Charged and polar groups are comfortable in water, so a binder that covers them has to replace the hydrogen bonds it takes away. That is the problem at this site on the response regulatory domain of Stage 0 sporulation protein A homolog from Clostridium acetobutylicum, where loops, strands and helix ends mix charged side chains with a few hydrophobic ones. All structures and binding effects here are computed, not measured.

The target sequence: SVLIADDNKEFCNILNDYLLNQSDMIVVGIAKDGVEALKLIENKKPDLVVLDIIMPRLDGLGVLEKLNNKDAENLPRIIVLSAVGQDKITQRAITLGADYYVVKPFDMDVFTNRIREMF

The starting nanobody: QVQLVESGGGLVQAGGSLRLSCTASGRTDSIGSMAWFRQAPGKERDRVSAIRLNNGLTWYHDSVKGRFTISRDNAKNTVYLQMNSLKPEDTAVYYCAASKRGLAREPDYYDYWGQGTQVTVSS

Folding the sequences together gives this model.
Amino acid sequence: SVLIADDNKEFCNILNDYLLNQSDMIVVGIAKDGVEALKLIENKKPDLVVLDIIMPRLDGLGVLEKLNNKDAENLPRIIVLSAVGQDKITQRAITLGADYYVVKPFDMDVFTNRIREMF
Amino acid sequence: QVQLVESGGGLVQAGGSLRLSCTASGRTDSIGSMAWFRQAPGKERDRVSAIRLNNGLTWYHDSVKGRFTISRDNAKNTVYLQMNSLKPEDTAVYYCAASKRGLAREPDYYDYWGQGTQVTVSS
């Protein structure tokens, strides 16, 4: 199961439609900001979160910081979406527990193949 | 796809120490977390400690906090459980397990298991 956390509605719709056509993937939710993402992670317990760094209220790094809690007993795998030129932010995301990062724009086939390799 | 091999079990007197090792091989990039479970005779398998492999975040059962330490050597694809101040109640078969999730509590979420290593703590 997959949770998408990105405030760009057009991108979320495109990604959601693509993943729903994959027989081995199910989208269990779409969050438009980090606060919503944290709630859905707790409520839906996804296997994977696709997490954009730039979001309102609580950004992707803030989500990662909240998930990097020593009391947490169940955590998803995490792919962070970044933009060209965000090397420092990407490195911080990996330190905070991101499993992989992907630079936008990306090839959907390559993206889903990466997901399959992680599982 | 992933094989887990434990070592380091044995017999030790109460108050003593042991270090368990678990080496993963195969498709290790599919592993998000690793854990140690233990099962005493007549009891259910309980999670003792866990570690999130990508950043080292750890978890410990209350019964072992302060006595056991889980750690990871990335270069060797190995996790360790340092067990200090051992008590007879720690006697059990210890299992290494790996999950595709970032962390997992329940045994059903662990996709790969070792064969187990016996730890016996005598009084």

Numbering is sequential along each chain, with no antibody scheme. Substitutions are always in the binder, and each trial is compared with the parent sequence, the best design so far.

Trial 1 makes I31Y+L57S+T58Y, and predicted affinity declines from the parent sequence. In CDR2, L57 rests against target N68 and N69, while T58 has no steady partner; I31 in CDR1 only grazes target R77. The variant has no reliable placement. Shortening the leucine may cost packing, but the two new tyrosines could also be responsible.

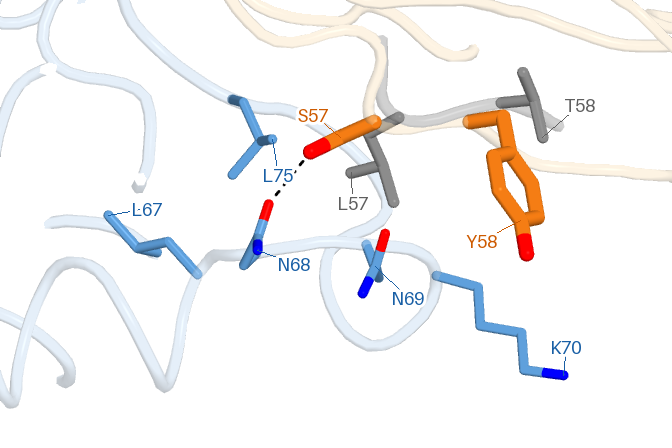
L57S and T58Y near target N68 and N69, with old side chains gray, new ones orange and target residues blue. These views use one predicted model apiece and draw its polar contacts as dashes; the text goes by what most predictions agree on, which may be fewer bonds.

Trial 2 introduces D29K, and the binder is now predicted to bind more readily. This CDR1 position skims target R77, E117 and M118 with either residue, the lysine also brushing target Y100. Elsewhere, binder R27 gains a hydrogen bond to the target R116 backbone, and binder L103 meets target A72. Removing a negative charge near E117 plausibly helps. D29K joins the parent sequence.

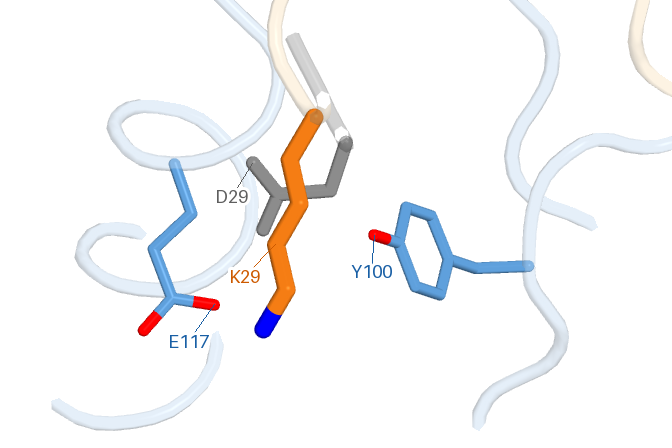
D29K beside target Y100 and E117.

In trial 3, modelled binding after R52T+K100D+R101G is far worse than that of the parent sequence. R52 in CDR2 lies against target L75 and G97, hydrogen-bonding to the G97 backbone. In CDR3, K100 bonds to target R77 and the F119 backbone, and R101 to the target P46 backbone, while forming a salt bridge with D47. Three long, positive donors go at once and no convincing complex remains, so their shares cannot be separated.

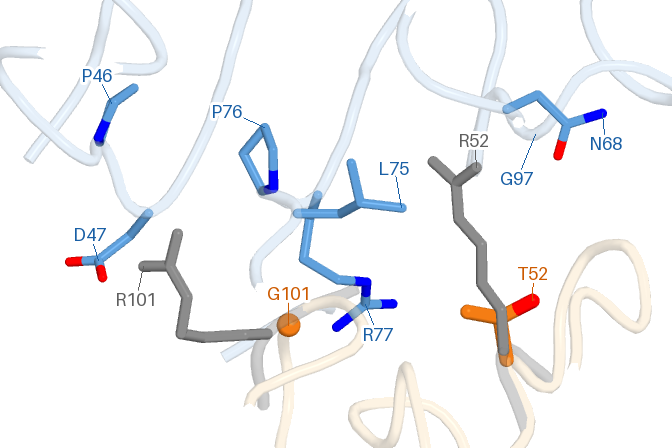
R101G and R52T laid onto the earlier pose, near target P46, D47, L75 and G97.

Next to the parent sequence, the R105I variant of trial 4 is predicted to bind far worse. This CDR3 arginine lies along target E73, forms a salt bridge with it, and uses its own backbone to bond to E73 and N74. Isoleucine offers neither the charge nor the reach, which may be why the variant finds no dependable position.

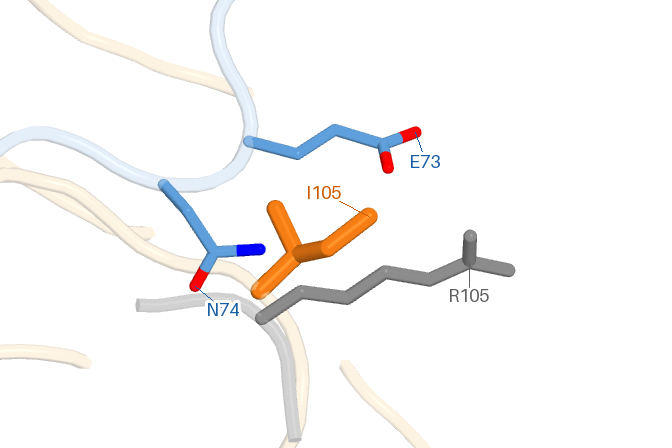
R105I laid onto the earlier pose, beside target E73 and N74.

Trial 5 combines R27I+S30Y+R52M, and predicted affinity falls steeply. In CDR1, R27 hydrogen-bonds to the backbone of target R116, E117 and F119, while S30 bonds through its backbone to target R77 and touches F119. Neither isoleucine nor methionine has a side-chain donor to replace an arginine's, and tyrosine adds bulk. The binding geometry becomes uncertain, with no single cause isolated.

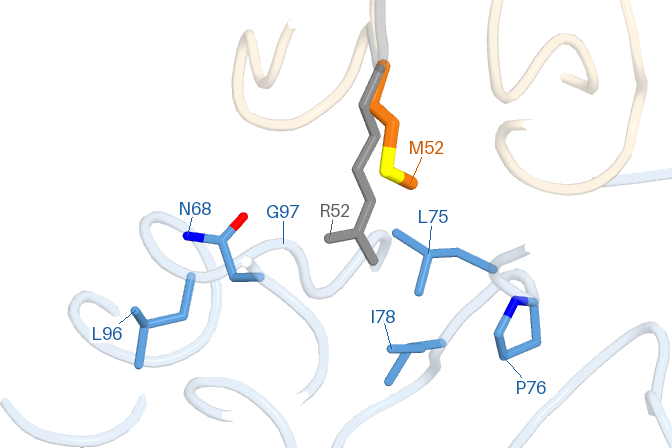
R52M laid onto the earlier pose, near target L75, L96 and G97.

With R52Y+R101N+A104S in trial 6, the binder is expected to bind much less readily. The arginines facing target G97 and D47 are both replaced, along with A104, a CDR3 residue that only brushes target E73 and N74. Tyrosine and asparagine can donate hydrogen bonds, but their shapes differ and neither is positive. That may explain the lack of a settled complex, though A104S could contribute.

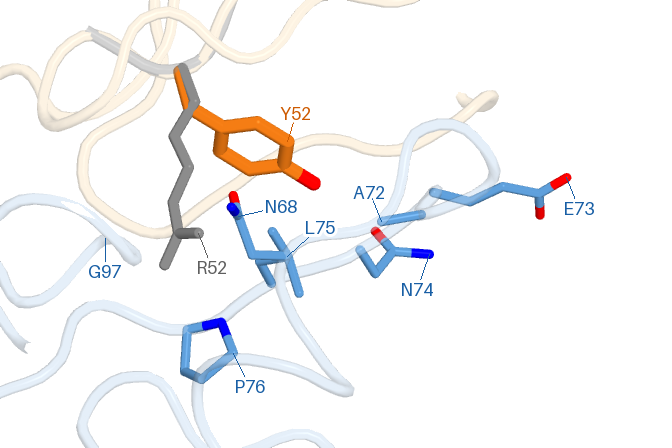
R52Y laid onto the earlier pose, near target N68, L75 and G97.

In trial 7, predicted binding after K29N is on par with that of the parent sequence, which keeps its lysine. Asparagine still skims target R77, E117 and M118. Binder K100 and L103 slip off target F119 and A72 respectively, and binder R105 loses its bond to target N74, at no evident cost. The earlier gain may therefore owe more to removing aspartate than to adding a positive charge.

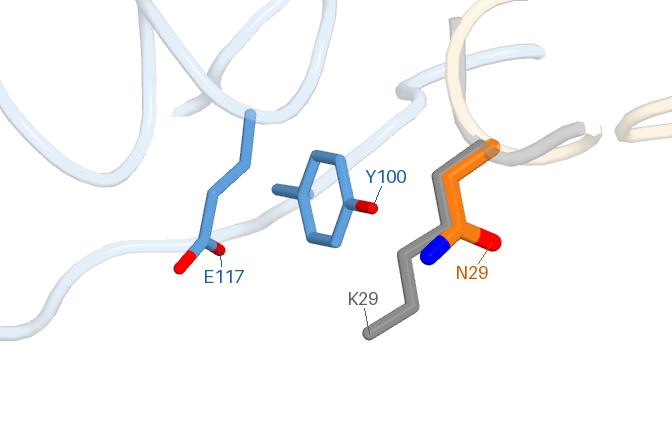
K29N beside target Y100 and E117.

Trial 8 tests S30Y alone, and next to the parent sequence it is modelled to bind far worse. Serine fits against target F119 while its backbone bonds to target R77. With tyrosine there is no trustworthy placement, suggesting that the ring has no room. This substitution could by itself account for trial 5.

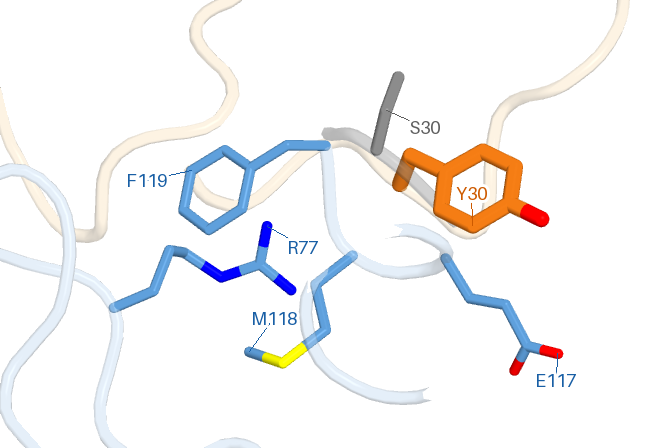
S30Y among target R77, E117, M118 and F119.

Trial 9 makes R27A+L103I+Y109F, and computed affinity drops sharply. Alanine removes the donor serving the backbone around target R116. In CDR3, L103 nestles against target A72 and L75 and pairs backbone to backbone with L75, while Y109 only grazes target K45 and N74. Isoleucine's branch near the main chain might disturb that pairing, but the variant's position is unresolved and the causes remain entangled.

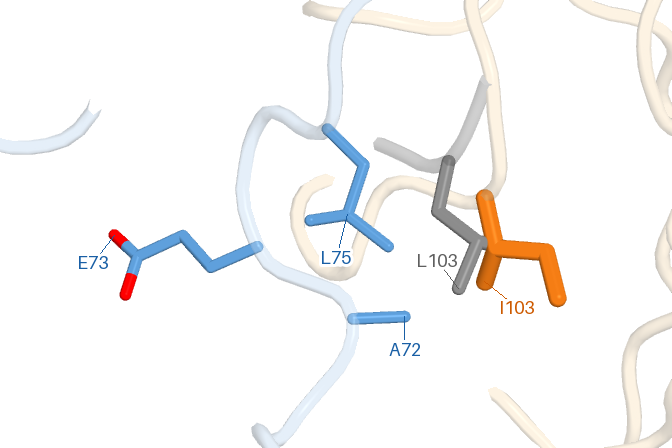
L103I beside target A72, E73 and L75.

Given N54S+L57F+G102V in trial 10, the binder is predicted to bind much less readily. In CDR2, N54 hydrogen-bonds to target D99 and the G97 backbone, and L57 touches target N69. G102 in CDR3 pairs its backbone with that of target L75, an approach so close that valine might obstruct it. No reliable complex emerges to distinguish the three effects.

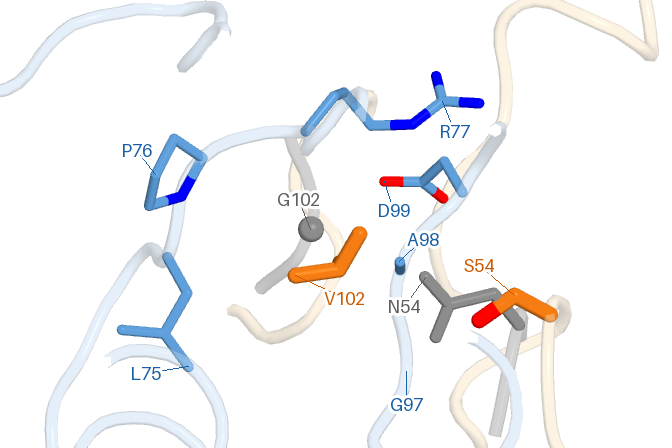
G102V and N54S near target L75, G97 and D99.

In trial 11, modelled binding after A104Q is far worse than that of the parent sequence, and the binder has no well-defined position. Alanine makes only glancing contact with target E73 and N74, so lost contacts do not explain this. Glutamine may crowd the interface or reshape CDR3.

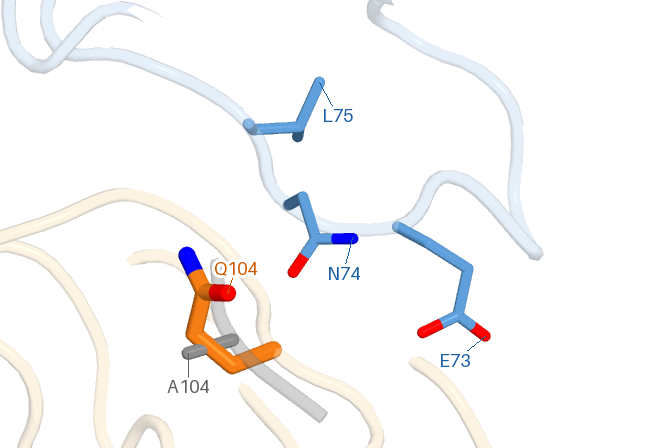
A104Q beside target E73, N74 and L75.

Next to the parent sequence, the N54S variant of trial 12 is predicted to bind better. Serine keeps the bond to the target G97 backbone and rests against D99 instead of hydrogen-bonding to it. Binder N55 gains a bond to the target T95 backbone, and binder R101 one to target N74, although binder L103 leaves target A72 and binder R105 lets go of N74. A shorter donor perhaps lets CDR2 settle more comfortably. N54S is carried forward, and the loss in trial 10 now points toward L57F, G102V or the combination.

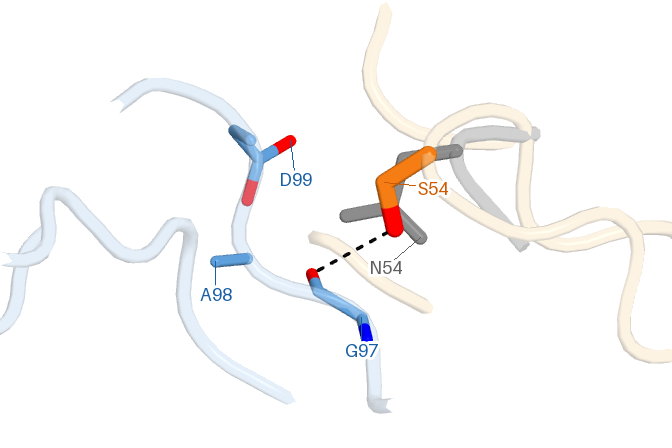
N54S beside target G97, A98 and D99.

Trial 13 combines G32R+N55K+R101S, and predicted affinity declines heavily. G32 in CDR1 lies just within reach of target R77, so an arginine there could bring both crowding and repulsion. N55 links target N68 with the T95 backbone, a spacing lysine may overshoot, and serine cannot preserve R101's salt bridge to target D47. Any of these could leave the complex as ill-defined as it is.

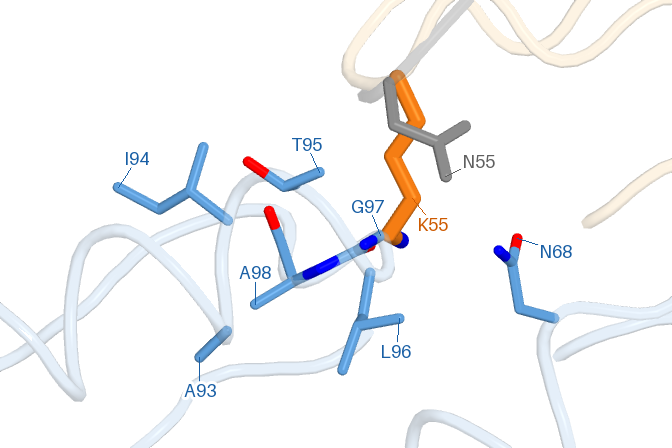
N55K laid onto the earlier pose, near target N68, T95 and G97.

Trial 14 repeats R105I on the updated parent sequence, and the binder is again expected to bind much less readily, with no stable placement. Here the arginine lies along target E73, pairs with its backbone and bonds to the target D71 backbone, without a salt bridge. Its value therefore seems to extend beyond one ion pair to its length and hydrogen-bond donors.

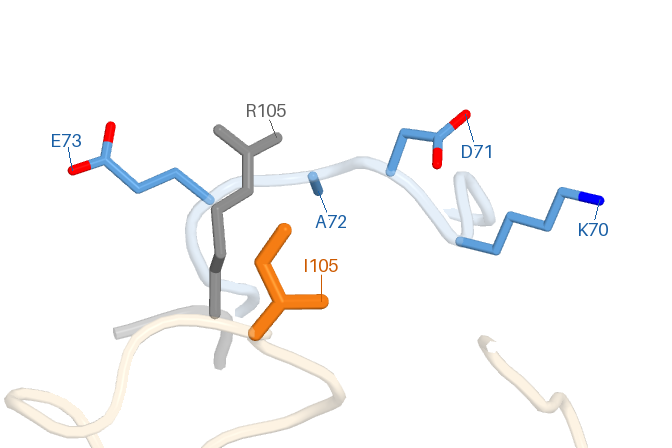
R105I laid onto the earlier pose, beside target K70, D71, A72 and E73.

In trial 15, predicted binding after K29Y is worse than that of the parent sequence. Tyrosine merely skims target R77, E117 and M118, and binder N55 loses its bond to the target T95 backbone. Local contacts explain little. Since neutral asparagine is tolerated, the ring's bulk is a likelier cause than the lost charge.

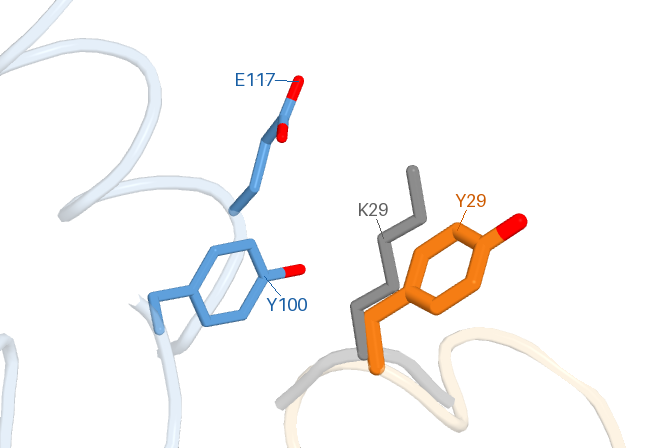
K29Y beside target Y100 and E117.

Next to the parent sequence, the R27K+I31V+L103F variant of trial 16 is modelled to bind better. Lysine retains the bond to the target R116 backbone and adds contact with E117, while valine grazes target R77 as isoleucine does. Phenylalanine preserves the packing and backbone pairing with target L75, trading contact with K70 for A72. Binder R105 gains bonds to the backbone of target K70 and A72, whereas binder L57 leaves target N68 and binder K100 loses its R77 bond and F119 packing. Keeping a donor at 27 and a hydrophobe at 103 seems compatible with the site, but no one substitution earns the credit. All three are kept.

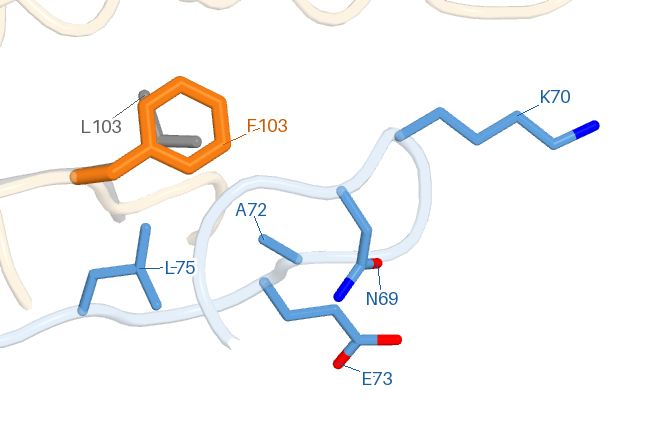
L103F near target K70, A72 and L75.

The best design overall carries R27K+D29K+I31V+N54S+L103F and is predicted to bind far better than the start. In its confidently modelled interface, binder K29 also forms a salt bridge with target E117, and binder Y109 hydrogen-bonds to target N74.

Its sequence: QVQLVESGGGLVQAGGSLRLSCTASGKTKSVGSMAWFRQAPGKERDRVSAIRLSNGLTWYHDSVKGRFTISRDNAKNTVYLQMNSLKPEDTAVYYCAASKRGFAREPDYYDYWGQGTQVTVSS

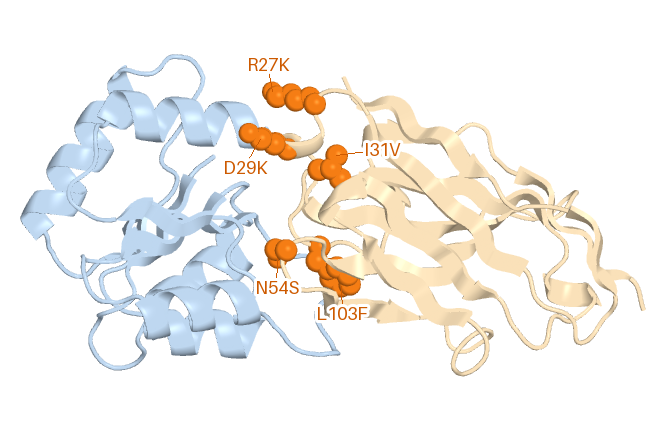
The final complex, target pale blue and binder pale orange, with side chains that differ from the start as orange spheres.

The predictions favor a binder that supplies hydrogen bonds to this target's exposed backbone. In CDR3, that means arginine at 105 along target K70 to E73, and glycine at 102 and a hydrophobe such as phenylalanine at 103 pairing with target L75. Long, positive donors at binder 27, 52, 100 and 101 serve target R116, G97, F119 and D47 respectively, although none is tested alone. Around target G97, short polar residues suit binder 54 and 55, with serine preferred to asparagine at 54. Binder 29 does well with lysine or asparagine, and less well with aspartate or tyrosine. The predictions argue against bulk at binder 30 and 104, against isoleucine at 105, and against stripping several basic donors at once.